A glycine, the one residue with no side chain, sits amid the isoleucines and glutamates of a largely helical site on the sporulation transcriptional regulator SpoIIID. This protein is the target of a 72-residue minibinder. All structures and binding outcomes here are computed predictions, not laboratory measurements.

Target sequence: MKGYIEERAIELAGFIIENNATVRAAAKKFGISKSTVHKDVTERLAKINTVLAEETKKVLEKNKAERHIRGGMATKAKYKQRSEAMLKKKRENDKYKHG

Starting binder: PPFTREELRERLRRNVPDDPEMRRAIEALIDRILRGNYSRWQIIEIILEFIVRDRAARARAGGGAAARAAAQ

Here is the predicted structure of the unmutated complex.
């Protein structure tokens, strides 16, 4: 069995899924390149466990979407936006004419 | 063993809702892991599939407007 490559792919997937981590954060954590992380959790992980590969892909796509939304405070704004939307009961939206 | 009971518990509780039904499921899963002779990566895989399964159940419940996410 190829313990090192399979083990690394699973550990990378765990870090990404559990922490909603980016490829960059995972690369830094594991001391490897971003391209290696990406290959491990896409190509290699898919051959090991398709369920985990799909979930990891979702997290990475979510991170890309969050980066696209706004500069600077996109991640913080998303968490805050989610809370505010639930708490405010659309009163802020009525005032703002959010469309 | 690759992980202690406390390490497994903390890792699972961090990633799933904190309610009594889930706490019971987590302890049962930890018992299964510790009874097995799994490698580190196999344990991580088991934990992650549990987390992913819970996330999928919650997403399905939220999409259906049912407040039964924990029922799965």
């Amino acid at each position: 069995m190829k313990g090192y490559i399979e083990e690394r792919a699973i550990e990378l997937a765990g870090f990404i899924i559990e922490n909603n981590a980016t490829v960059r954060a995972a690369a830094k954590k594991f001391g490897i390149s971003k391209s290696t992380v990406h290959k491990d959790v896409t190509e290699r992980l898919a051959k090991i466990n398709t369920v985990l590969a799909e979930e990891t892909k979702k997290v990475l796509e979510k991170n890309k979407a969050e980066r696209h939304i706004r500069g600077g405070m996109a991640t913080k704004a998303k968490y805050k936006q989610r809370s505010e939307a639930m708490l405010k009961k659309k009163r802020e939206n009525d005032k703002y004419k959010h469309g | 063993p690759p992980f202690t009971r406390e390490e497994l518990r903390e890792r699972l509780r961090r990633n799933v809702p904190d309610d009594p039904e889930m706490r019971r499921a987590i302890e049962a899963l930890i018992d299964r892991i510790l009874r097995g002779n799994y490698s580190r990566w196999q344990i991580i895989e088991i934990i992650l599939e549990f987390i992913v399964r819970d996330r999928a159940a919650r997403a399905r419940a939220g999409g259906g407007a049912a407040a039964r996410a924990a029922a799965q």

The binder's third helix supplies most of the interface, while R11 and N15 on its first helix reach target E18. Each mutant is made from, and compared with, the template: the best design so far.

## Mutant 1: R11H/E45Y/L48V/E49F

Binder R11 forms a salt bridge with target E18, E45 and E49 hydrogen-bond to target N49, and L48 rests against target G14, E18 and L52. On a first look, these substitutions seem to hurt predicted binding badly. No reliable pose emerges, so the loss cannot be traced to any one of them.

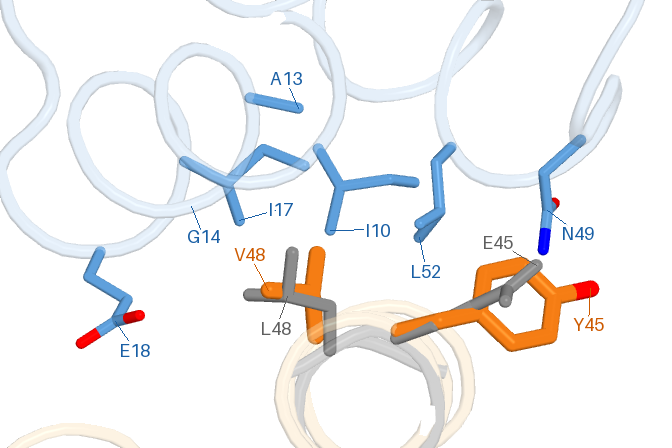
L48V and E45Y overlaid on the template's pose near target I10, G14 and N49, with old side chains gray, new ones orange and target residues blue. Throughout, dashed lines are the polar contacts of just the one model drawn; a bond that most other predictions lack is treated as absent in the text.

## Mutant 2: R11Y/N15K/L48R/E49Q

Binder R11, N15 and L48 all touch target E18, and E49 hydrogen-bonds to target N49. The prediction is a large regression from the template. The binder's placement becomes uncertain. Putting a charged arginine in leucine's partly nonpolar seat may be costly, but that change is not isolated.

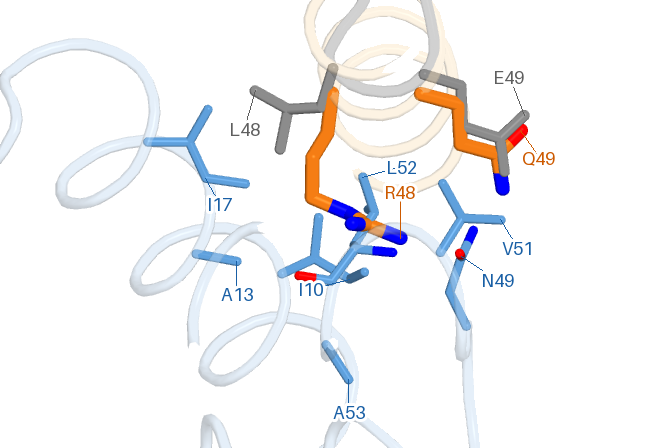
L48R and E49Q overlaid on the template's pose near target I17, N49 and L52.

## Mutant 3: W41I

Binder W41, early in the third helix, leans on target E7 alone. The W41I substitution boosts predicted affinity. Isoleucine keeps that contact and adds target I10 and E11, suggesting that a compact branched chain fits this helical surface better than a broad ring. This mutant becomes the template.

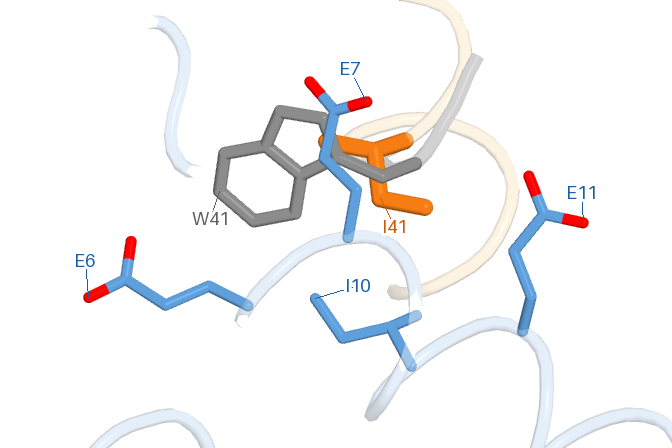
W41I beside target E7, I10 and E11.

## Mutant 4: R40L/I44M/E45D/V52L

Binder R40 pairs with target E11, I44 and E45 touch target I10, and V52 meets target V51 and E55. If these substitutions are introduced, the computed verdict is severe impairment. L40 only grazes the target, D45 loses target I10 while M44 keeps it, and the new leucine at 52 trades target V51 for I17. Binder N15 also loses its hydrogen bond, and I41 its contact with target E11. The missing salt bridge is one plausible cause among several.

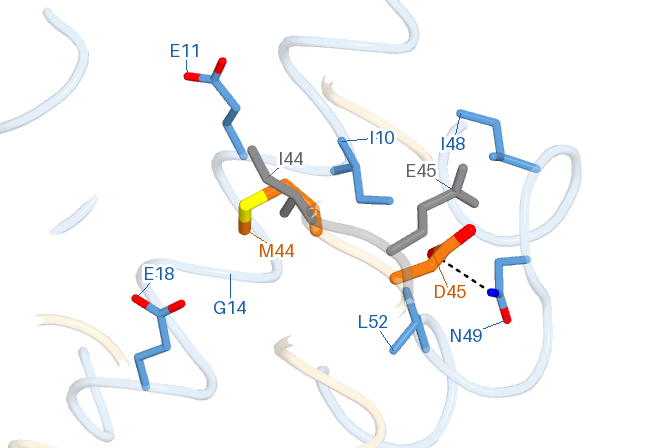
E45D and I44M beside target I10, E11 and N49.

## Mutant 5: R11F

Binder R11 both lies against target E18 and pairs with its charge. The verdict on R11F is a greatly impaired binder in the prediction. Phenylalanine still touches the glutamate but cannot form a salt bridge, which suggests that contact without positive charge is not enough.

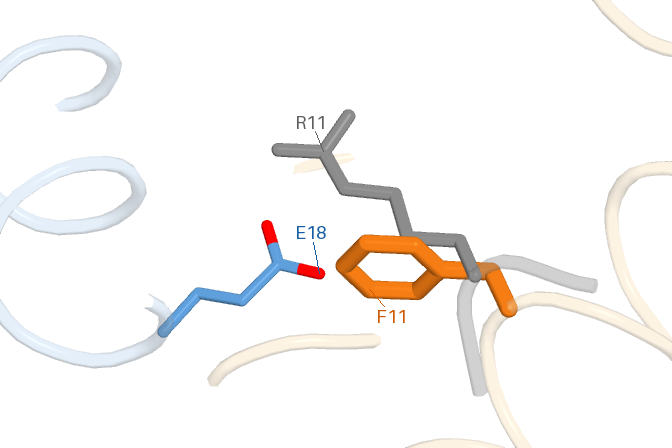
R11F beside target E18.

## Mutant 6: E45D/E49N/V52A/R55M

Binder E45 and E49 engage target N49, V52 touches target V51 and E55, and R55 hydrogen-bonds to the backbone of target I17. With these substitutions, modelled association seems to deteriorate sharply. There is no dependable pose to explain why, though three side chains are shortened and methionine cannot donate arginine's hydrogen bond.

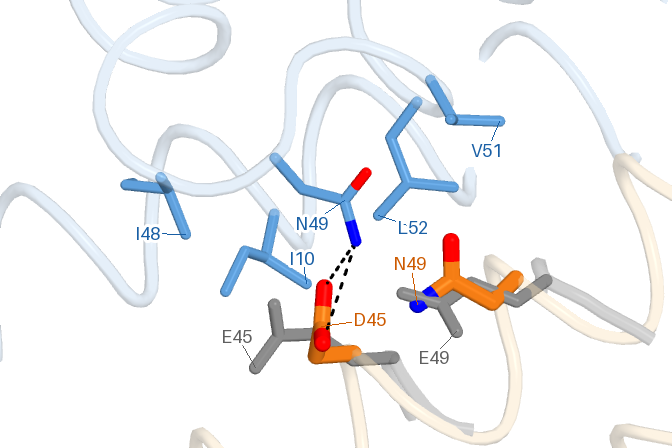
E45D and E49N near target I10, N49 and V51.

## Mutant 7: R11Y/I41R/L48G/E49F

Binder R11 and L48 contact target E18, I41 covers target E7, I10 and E11, and E49 reaches target N49. At a glance, the set seems to hurt predicted binding severely. The new contacts cannot be assigned with confidence. Losing the charge at 11 may contribute, as may placing a flexible glycine within a helix.

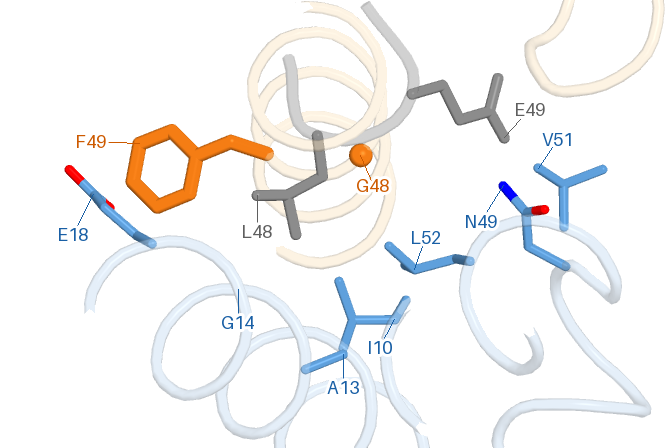
L48G and E49F near target G14, N49 and L52.

## Mutant 8: I41R/E45I/L48T/E49D

Binder I41 and E45 share target I10, L48 lies over target G14, and E49 bonds to target N49. The computed result falls far below the template. The binder shifts: R41 finds a salt bridge with target E6, T48 moves to target I17, I45 only brushes target N49, and D49 has no lasting partner. Binder N15 and V52 lose contacts too. The new charge pair apparently cannot repay these losses.

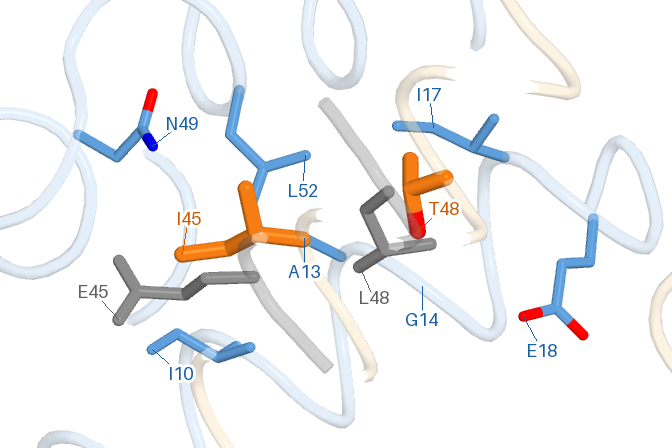
L48T and E45I near target I10, I17 and N49.

## Mutant 9: R11E

Binder R11 offers a positive charge to target E18. The R11E substitution greatly compromises predicted affinity. No trustworthy pose remains, but repulsion between the two glutamates is a reasonable inference. Like R11F, it points to a need for the salt bridge.

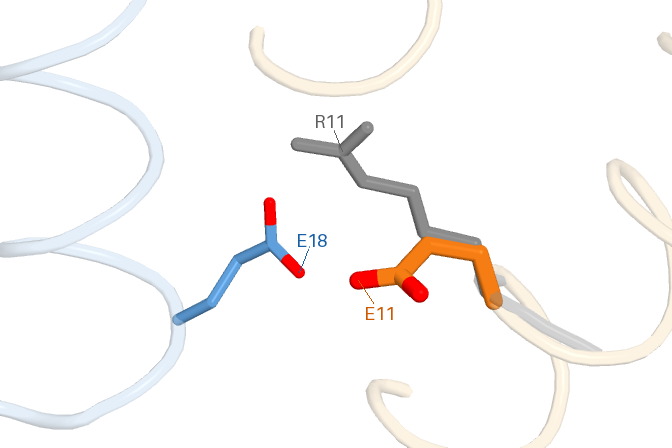
R11E overlaid on the template's pose beside target E18.

## Mutant 10: E49K

Binder E49 hydrogen-bonds to target N49. If lysine is introduced, the predicted verdict is a large impairment. K49 makes no persistent contact with the target, perhaps because the site calls for a hydrogen-bond acceptor and the lysine side chain can only donate.

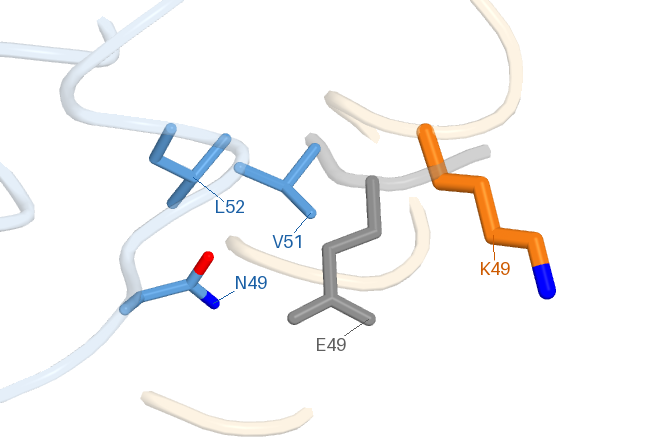
E49K near target N49, V51 and L52.

## Mutant 11: I44Q/E45M/R60A/A61G

Binder I44 and E45 touch target I10, and E45 also bonds to target N49. R60 and A61, in the binder's third helix and the following loop, have no stable contacts. This mutant is predicted to be an impaired binder. Q44 exchanges its packing for a hydrogen bond to target E11, which binder I41 no longer touches. M45 keeps target I10 but gives up the hydrogen bond. Either exchange could be responsible.

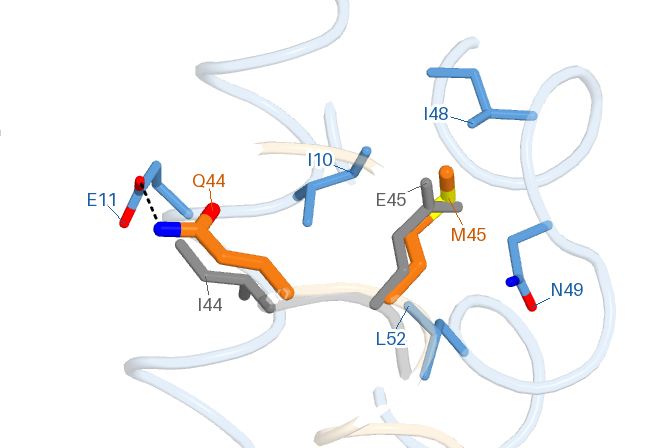
E45M and I44Q beside target I10, E11 and N49.

## Mutant 12: L48N

Binder L48 spans target G14, E18 and L52. With L48N, predicted association seems to deteriorate greatly. Asparagine retains only target L52, while binder R11 loses its packing against target E18 and N15 its hydrogen bond to it. Leucine probably fills the space left by the glycine and steadies neighboring contacts, which a smaller polar group does poorly.

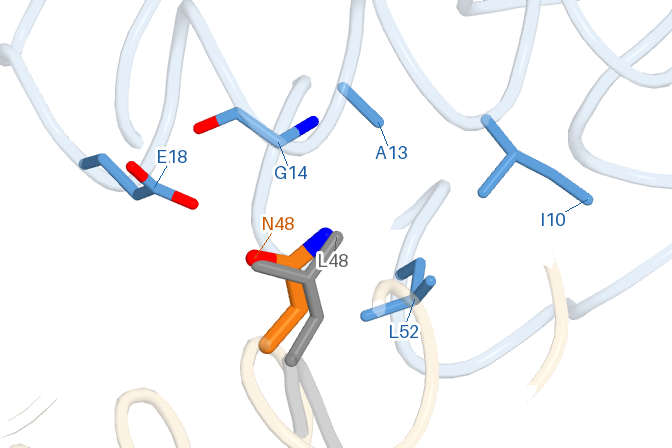
L48N beside target G14, E18 and L52.

## Mutant 13: E45D

Binder E45 lies along target I10 and hydrogen-bonds to target N49. On its own, E45D seems to hurt predicted binding. Aspartate keeps the charge and the hydrogen bond but, one methylene shorter, loses the isoleucine. Side-chain length therefore appears to matter here.

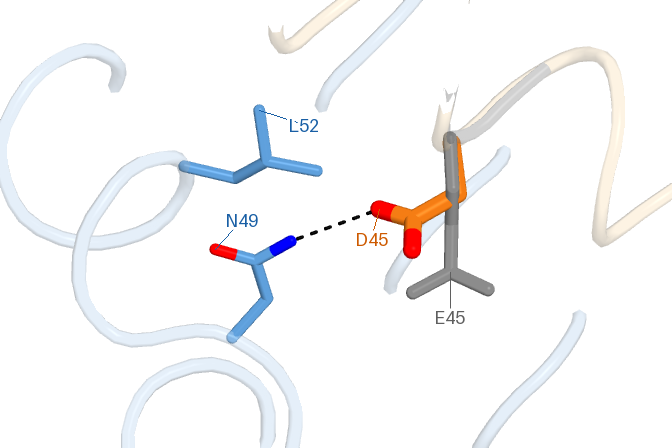
E45D near target N49 and L52, with the old binder overlaid on the new pose.

## Mutant 14: E7Q/I44L/E45Q/A61G

Binder I44 and E45 contact target I10, with E45 also bonded to target N49. The binder's own E7, in its first helix, and A61 have no regular target partners. The prediction is an improvement on the template. L44 touches target I10 and E11, although binder I41 lets go of the latter. Q45 preserves both of glutamate's contacts, and Q7 and G61 gain none. A better fit at 44 or less negative charge facing an acidic site could explain the gain, but no substitution is isolated. All four join W41I in the template.

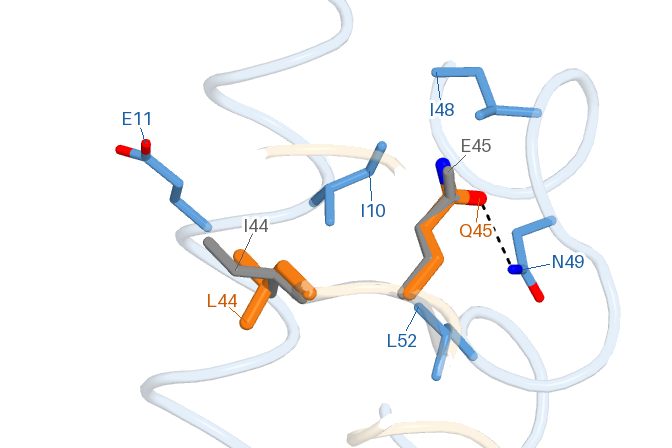
E45Q and I44L beside target I10, E11 and N49.

## Mutant 15: R24E

Binder R24, in the second helix, has no sustained contact with the target. The R24E substitution leaves predicted affinity about the same. Glutamate makes no contact either, so the charge reversal is probably too remote to matter. It is not carried forward.

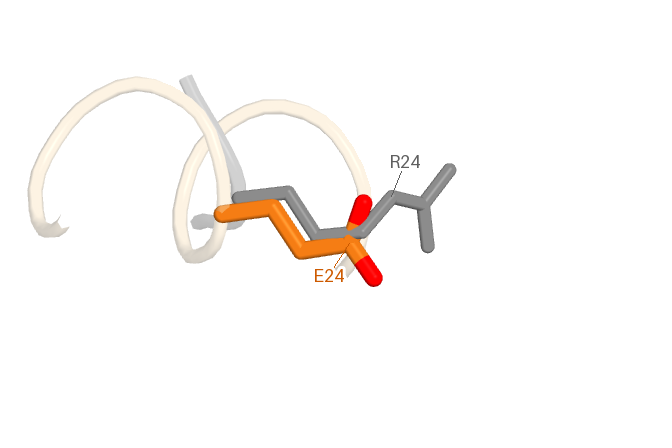
R24E, with no target residue near enough to be drawn.

## Mutant 16: R11N/R40N/Q45F/E49Q

Binder R11 and R40 form salt bridges with target E18 and E11, respectively, while Q45 and E49 bond to target N49. If all four are replaced, the computed verdict is heavy impairment. No convincing pose is found, though removing two arginines that face glutamates is a likely contributor.

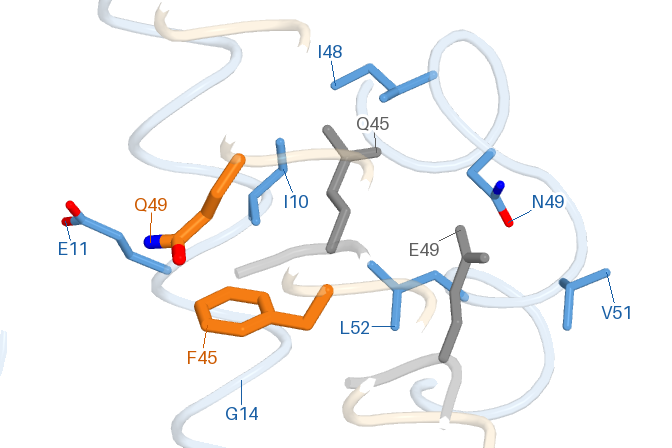
Q45F and E49Q near target I10, N49 and V51.

## Mutant 17: V52I

Binder V52 sits against target I17, V51 and E55. The predicted verdict is a roughly equivalent binder. Isoleucine keeps the last two contacts and swaps target I17 for L52, apparently an even exchange of nonpolar surface. The template keeps valine.

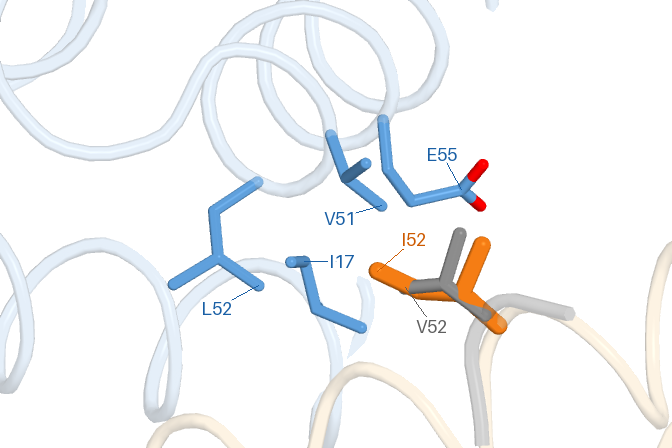
V52I among target I17, V51, L52 and E55.

## What the target favors

The best design is mutant 14, carrying E7Q/W41I/I44L/E45Q/A61G. Its interface is modelled with confidence, and its predicted binding is far better than that of the starting binder.

Final binder: PPFTREQLRERLRRNVPDDPEMRRAIEALIDRILRGNYSRIQILQIILEFIVRDRAARARGGGGAAARAAAQ

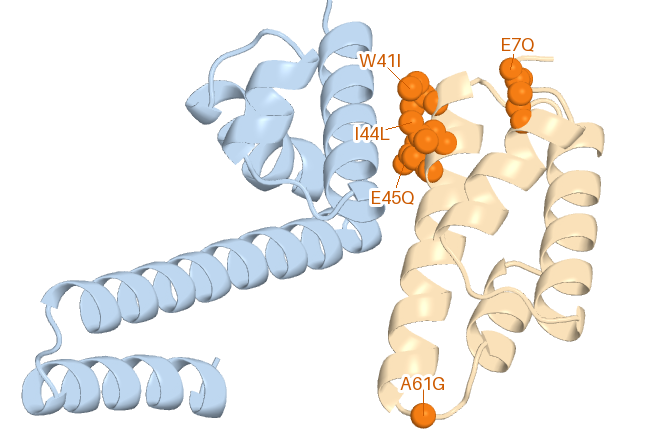
The final complex, with the target pale blue, the binder pale orange and side chains that differ from the start as orange spheres.

The predictions favor an aliphatic strip along the binder's third helix: isoleucine at 41 and leucine at 44 around target I10, leucine at 48 over target G14, and valine or isoleucine at 52 against target V51.

Around this strip they favor matched polar groups. Binder R11 pairs with target E18, position 45 suits a side chain long enough to touch target I10 while hydrogen-bonding to target N49, and glutamate at 49 bonds to the same asparagine. Binder N15, R40 and R55 add polar contacts with target E18, E11 and E55, respectively, although these three positions, like 44, are never varied alone.

The changes to avoid, according to the predictions, are removing or reversing the positive charge at binder position 11, shortening 45 to aspartate, putting a small polar residue at 48, and placing lysine at 49.